# Editing a minibinder against a Globicatella PTS subunit IIA

The target was subunit IIA of a PTS sugar transporter from Globicatella, possibly one domain of it, and the binder was a 72-residue miniprotein. All structures and outcomes here came from computational prediction, not measurement, and may not reflect real binding.

Target sequence: MIGIVVTGHGEFADGIYKSFEMIAGHADNVSIVRFEDGMDLNEFHHKLNEVFTKYSNQYKGVLVLTDLLGGTPFNTSMVISQEFERVRVLTGTNLSMMIEGQLLSKVEDNVDKLANQIVEVGRLAVSFPEIIFDTDEEKVEEGI

Starting design: QRLRLRFPSKAQGFAFVRLLFRIFLYQTIREGKDTSNVEEEFLEAFGFKFYEHDDDDSDELDVEYSTDHLKV

The predicted pose of the binder on its target:
């Protein structure tokens, strides 16, 4: 089992988790860490280090989901992760990554394999699908 | 009611179907229902149809499905 940490600006982590929870219910292997406006960087670093330490002792690895590439949650997580053998940091987190990431985290022990799978999930979830109408309008006319 | 979506790539279209299955599975578990036939039930509920484009350079995929079972 892999532990999941979600961290981002303001209520990003809360919003991701609450949206996930609405769909999937409570998850015991997930922690959120807020980066709040005006937060002391040493305090934020300490909070992340505490959860990475706890989850590294409890799980086979730790997957960290961050909101913004190069933002404080990402940079701080990457710096701290160097002190751990099995902490991996992702960025650009969307709801699909959280949903599939939590499901797979329960049955996957290889954090590198999980990280690569969830990056691909996130990339494939971003799209602009087009609605196609040509067949449905004809059937509606016949369905009287 | 049915919806037909055109995805820019087959990979995105199949990722959409996979995500829908994950959501359906979570809802089945949360409702305390038996999961032994969950894949068959999923496919029956959504009634997927796939339309590929035979043009040389197209990787597009159309996914048509029933919206009657979307709960969230």
């Amino acid at each position: 089992m892999i532990g999941i940490v979600v961290t981002g600006h303001g209520e990003f982590a809360d919003g991701i988790y609450k949206s996930f929870e609405m769909i999937a219910g409570h998850a015991d292997n997930v922690s959120i860490v807020r980066f709040e406006d005006g937060m002391d960087l040493n305090e934020f670093h300490h909070k992340l280090n505490e959860v990475f330490t706890k989850y590294s002792n409890q799980y086979k690895g730790v997957l960290v989901l961050t909101d913004l590439l190069g933002g404080t949650p990402f940079n701080t997580s990457m710096v701290i992760s160097q002190e751990f053998e099995r902490v991996r940091v992702l960025t650009g987190t969307n709801l699909s990554m959280m949903i599939e990431g939590q499901l797979l985290s329960k049955v996957e022990d290889n954090v590198d394999k999980l990280a690569n799978q969830i990056v691909e999930v996130g990339r494939l979830a971003v799209s602009f699908p087009e609605i196609i109408f040509d067949t449905d309008e004809e059937k509606v006319e016949e369905g009287i | 009611q049915r919806l037909r979506l055109r995805f820019p790539s087959k990979a995105q279209g199949f990722a959409f179907v996979r995500l829908l299955f994950r959501i359906f599975l979570y809802q089945t578990i949360r409702e305390g229902k038996d999961t032994s036939n969950v894949e068959e039930e999923f496919l029956e509920a959504f009634g997927f149809k796939f339309y590929e484009h035979d043009d040389d350079d197209s990787d597009e995929l159309d996914v048509e499905y029933s919206t009657d079972h979307l709960k969230v």

The binder's first strand ran along target residues P129 to I132, with R4 and R6 forming backbone hydrogen bonds to target I132 and E130. Its first helix lay across a largely hydrophobic surface including target I23, A24, I99, L103 and L124. Binder R18 and R22 both formed salt bridges with target E100.

## Round 1: Y26->F/V72->P

Binder Y26 lay against target A24, I99 and L103 and hydrogen-bonded to Q102 and the L103 backbone. The terminal V72 touched target I23. The variant was predicted to bind about as well as the starting design, which was retained.

F26 kept the nonpolar contacts without the hydrogen bonds, while P72 only grazed target M22. The hydroxyl seemed dispensable, though the edits could have offset each other.

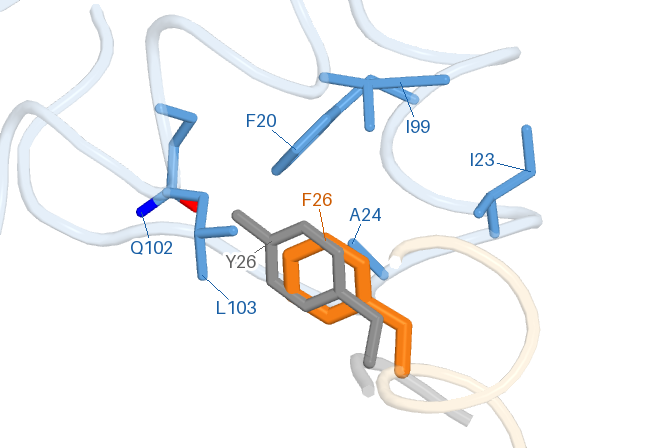
Y26->F beside target A24, I99, Q102 and L103, with the old side chain gray, the new one orange and target residues blue. The close-ups each come from a single predicted structure, whose polar contacts are dashed; the text follows the consensus of the predictions, so the two can differ.

## Round 2: A15->F/R18->G

In the first helix, A15 touched target L124 and R18 paired with target E100. Predicted affinity held steady, and neither edit was kept.

F15 reached target V121, L124 and A125, but G18 lost the salt bridge. Binder L19 and Y26 also slipped off target I99, and the two chains' I23 residues separated. The added surface may have balanced these losses.

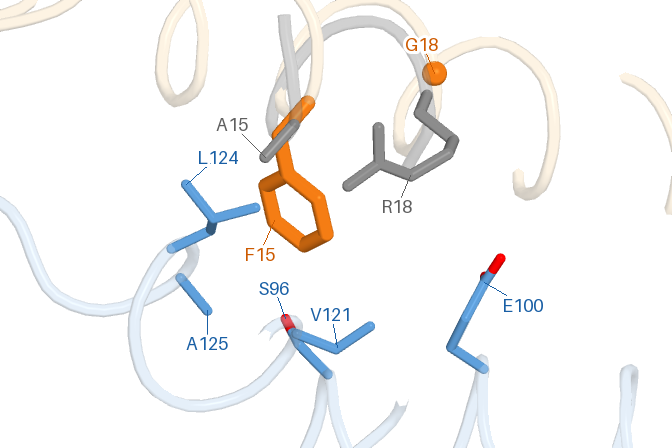
A15->F/R18->G with target E100, V121, L124 and A125.

## Round 3: L5->M/R6->K

On the first strand, L5 rested against target I131, while R6 touched target I132 and bonded to the E130 backbone. The pair was dropped, with weaker binding predicted.

K6 preserved both interactions, but M5 touched target P129 instead of I131. That shift suggested leucine fitted better, although neither edit was tested alone.

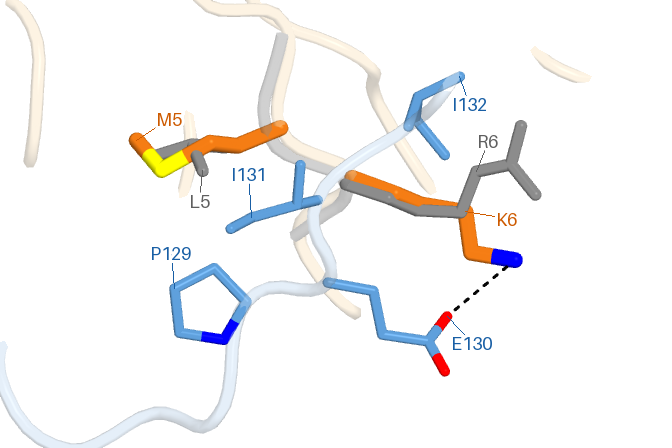
L5->M/R6->K beside target P129 to I132.

## Round 4: L5->K/D62->G

Binder L5 contacted target I131, and D62, in the third strand, brushed target I132. As modeled, the edits appeared to impair binding, and they were discarded.

The binder could not be placed reliably, so no new contacts could be read. A charge beside isoleucine or a flexible glycine within a strand could each have been responsible.

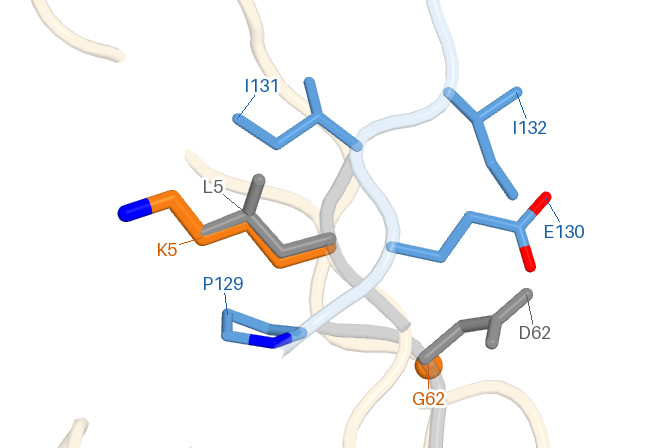
L5->K/D62->G with target P129 to I132.

## Round 5: P8->K/R22->V

Loop residue P8 skimmed target S127 and F128. R22 lay against target E100 and L103, forming a salt bridge with the former. This variant was predicted to be a much stronger binder and became the best design so far.

K8 made no lasting contact, and V22 kept only target L103. Binder R18 now lay against target E100 and L25 reached target L103, while Q12 left target L124. A compact valine may have let the helix settle, but removing the proline could also have contributed.

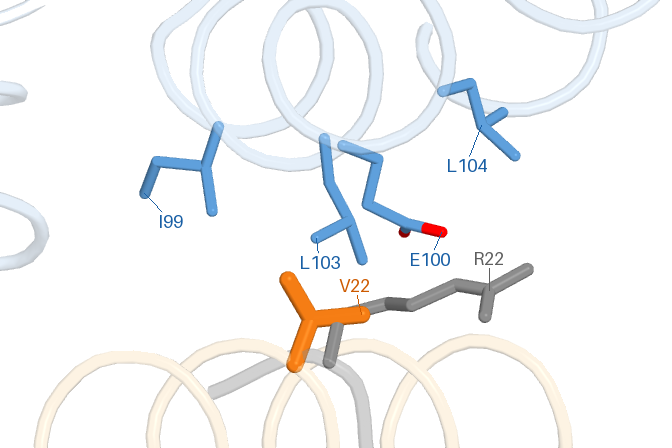
R22->V among target I99, E100, L103 and L104.

## Round 6: L43->F

L43, in the binder's second helix, had no consistent contact with the target. Computed affinity was essentially unchanged, so leucine stayed.

F43 did not engage the target either, which probably explained why the larger side chain mattered little.

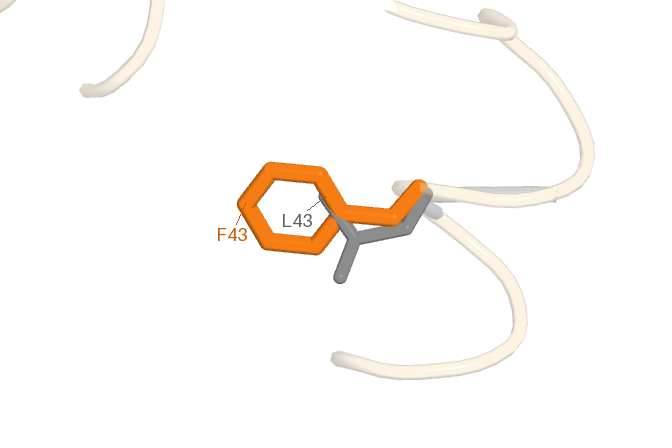
L43->F, with no target residue near enough to draw.

## Round 7: L3->Q

L3, early in the first strand, made only glancing contact with target I131. The variant was a keeper, predicted to bind better than the best design so far.

Q3 had no persistent partner, but binder R4 gained a salt bridge with target E138, and Y26 reached target F20. The benefit seemed indirect, perhaps a small adjustment in how the binder sat.

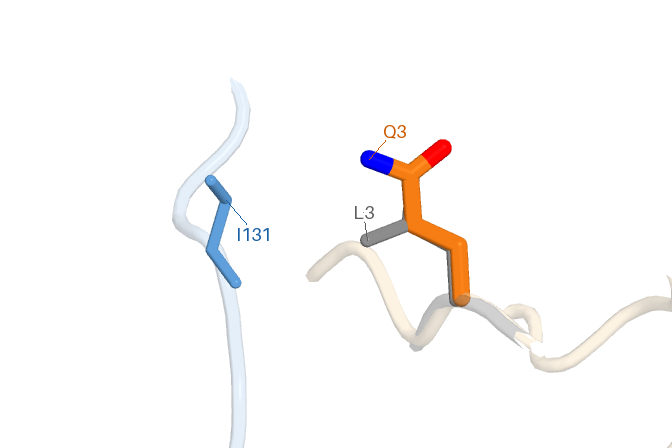
L3->Q near target I131.

## Round 8: K49->R

K49, in the second strand, touched V140 near the target's C-terminus. In the model the edit left binding about the same, and it was not adopted.

R49 kept the charge but lost the contact, suggesting that this peripheral interaction contributed little.

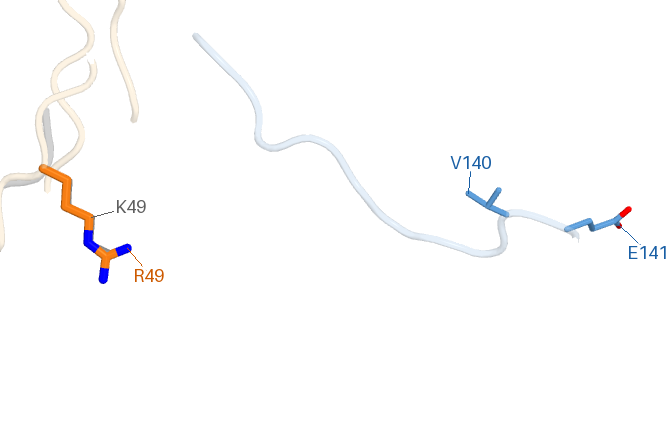
K49->R near target V140 and E141.

## Round 9: Y26->F/H69->A

Y26 now sat against target F20, A24, I99 and L103, still hydrogen-bonding to Q102 and the L103 backbone. Loop residue H69 had no regular target partner. The variant was predicted to bind more strongly than the best design so far and replaced it.

F26 retained the nonpolar contacts, A69 stayed clear of the target, and binder R4 lost its bridge to target E138. The pocket may have needed only the ring, since burying a hydroxyl costs its bonds to water. However, Y26->F had brought no gain in round 1, so H69->A or the altered background may have mattered.

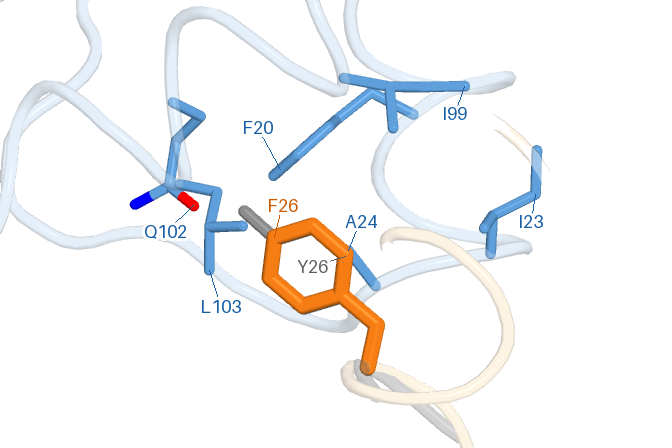
Y26->F among target F20, A24, I99, Q102 and L103.

## Round 10: L5->H/L25->F

Binder L5 leaned on target I131, and L25, in the first helix, on target L103. Predicted affinity declined, and both leucines were retained.

H5 and F25 kept the same partners, and binder V22 gained target I99, so the contacts did not explain the decline. The more polar histidine may have suited I131 less well.

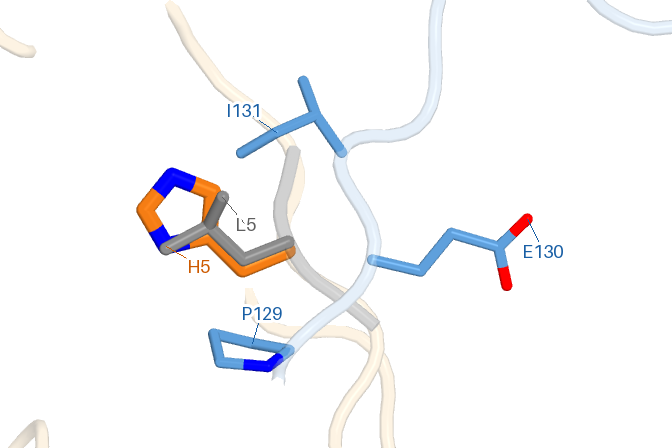
L5->H beside target P129, E130 and I131.

## Round 11: L19->F/R30->A

Midway along the first helix, L19 nestled against target S96 and I99. Farther on, R30 covered target A24 and G25 and hydrogen-bonded to the M22 backbone. The variant was dropped, with far weaker binding predicted.

F19 kept its partners and added target E100, while A30 lost contact altogether. Binder R18 no longer lay against target E100, and Q27 lost its hydrogen bond to the target I23 backbone. Crowding by the ring, loss of the arginine's anchor, or both could have unseated the helix.

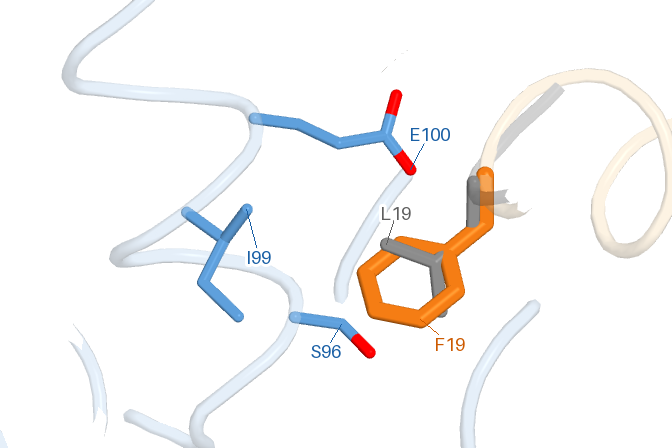
L19->F with target S96, I99 and E100.

## Round 12: Q12->W/I23->W

Binder Q12 hydrogen-bonded to the target V126 backbone, and binder I23 met the target's own I23. The modeled edits appeared to impair binding severely and were rejected.

W12 kept the hydrogen bond and added target L124 and S127, and binder R30 gained a bond to the target I23 backbone. But W23 scarcely reached target I23, and binder L19 lost target S96 and I99. The bulky rings may have propped the helix away from the surface.

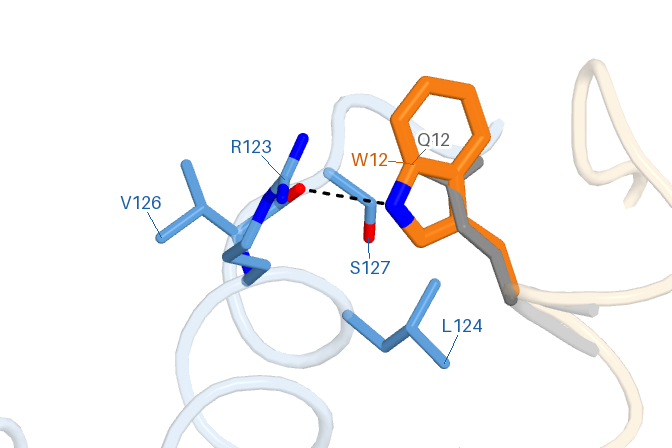
Q12->W beside target R123, L124, V126 and S127.

## Round 13: V22->Y/F26->Y

V22 touched target E100 and L103, and F26 occupied the pocket of target F20, A24, I99 and L103. The variant was predicted to be a weaker binder than the best design so far and was set aside.

Both tyrosines kept those contacts, and Y26 added hydrogen bonds to target Q102 and the I99 and L103 backbones. Binder R30 also bonded to the target I23 backbone, but R18 no longer rested along target E100. Bulk at position 22 may have displaced R18, and the extra hydrogen bonds did not secure a gain.

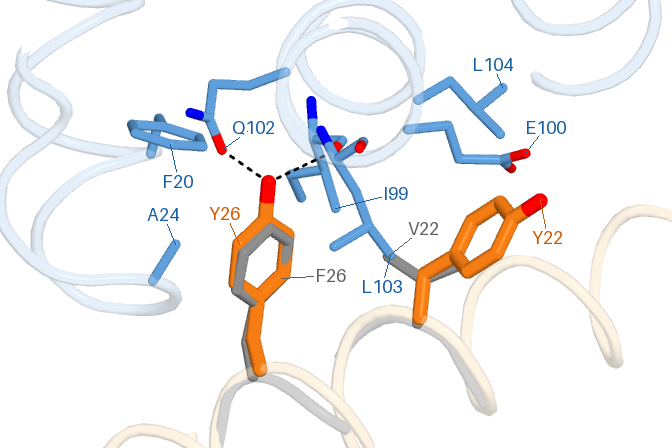
V22->Y/F26->Y with target F20, A24, I99, E100, Q102 and L103.

## Round 14: Q12->N/I23->F

Binder Q12 bonded to the target V126 backbone, and binder I23 contacted target I23. Predicted affinity fell sharply, and neither edit was carried forward.

The shorter N12 bonded to the target L124 backbone instead, and F23 touched target I23 and I99. Binder L19 again lost target S96 and I99, and Q27 lost its backbone hydrogen bond. The echo of round 12 suggested that a ring at position 23 displaced L19, although Q12 changed both times.

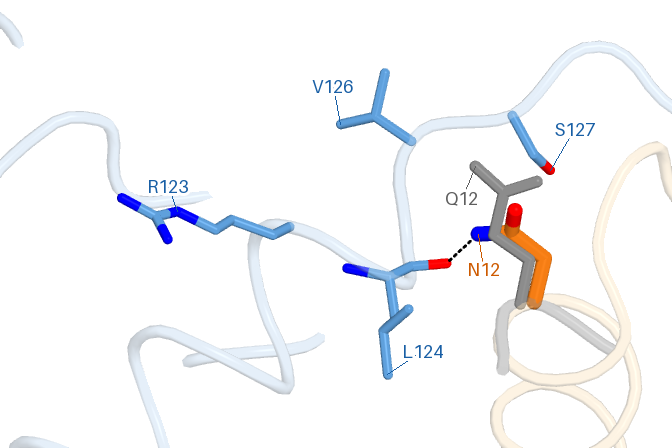
Q12->N beside target R123, L124, V126 and S127.

## Round 15: R18->G

R18 lay along target E100 and formed a salt bridge with it. The variant was dropped because it was predicted to bind worse.

G18 offered the target nothing, and glycine also tends to destabilize helices. This edit stood alone, so the arginine evidently helped. In round 2, F15 or the R22 bridge then present may have masked its loss.

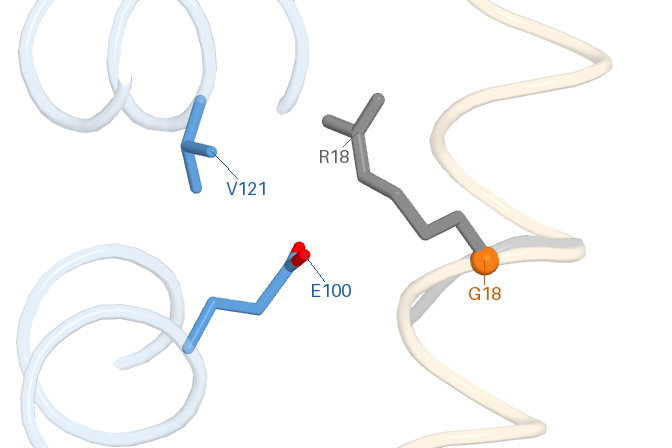
R18->G near target E100 and V121.

## Round 16: L25->F/F26->V

L25 touched target L103, and F26 spanned target F20, A24, I99 and L103. The modeled pair appeared to weaken binding and was not kept.

F25 held on to target L103, but V26 reached only target A24. Binder L19 lost target I99, and R18 no longer lay along target E100. Valine was probably too small for the pocket, though L25->F, also present in round 10, may have shared the cost.

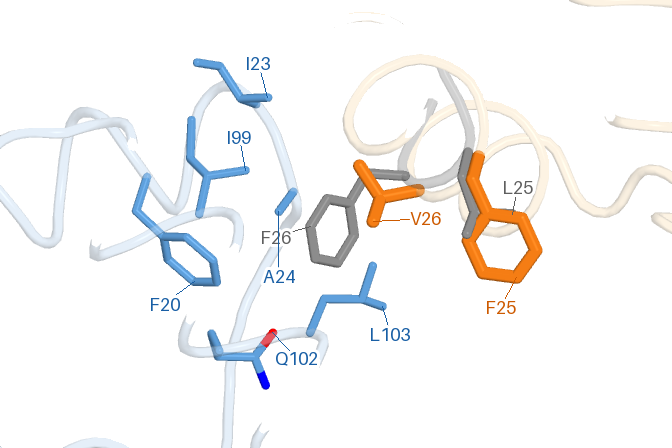
L25->F/F26->V with target F20, A24, I99 and L103.

## The final design

The best design overall came from round 9 and carried L3->Q/P8->K/R22->V/Y26->F/H69->A. It was predicted to bind far better than the start, with a confidently modeled interface.

Final sequence: QRQRLRFKSKAQGFAFVRLLFVIFLFQTIREGKDTSNVEEEFLEAFGFKFYEHDDDDSDELDVEYSTDALKV

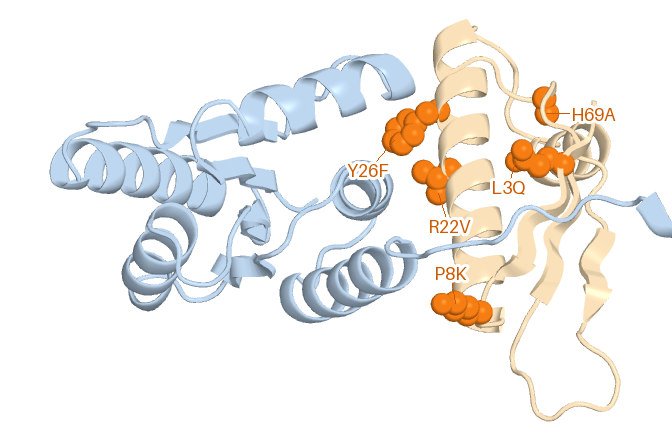
The whole final complex, with the target pale blue, the binder pale orange and side chains differing from the start as orange spheres.

## What this target wants

The predictions favored a strand paired with the backbone of target E130 and I132, with leucine at binder position 5 against target I131, and a helix seated closely on the hydrophobic surface.

Along that helix, they favored aliphatic side chains: L19 against target S96 and I99, binder I23 against target I23, and V22 and L25 against target L103. Position 26 suited an aromatic ring spanning target F20, A24, I99 and L103, with no need for a hydroxyl. Polar anchors flanked these contacts: binder R18 paired with target E100, while Q12, Q27 and R30 bonded to the backbone of target V126, I23 and M22, respectively.

The predictions disfavored removing R18 and, less certainly because those edits came in pairs, replacing L5, shrinking position 26, trimming R30, or placing rings at 19, 22, 23 or 25. Added contacts often failed to raise predicted affinity when neighboring residues lost theirs.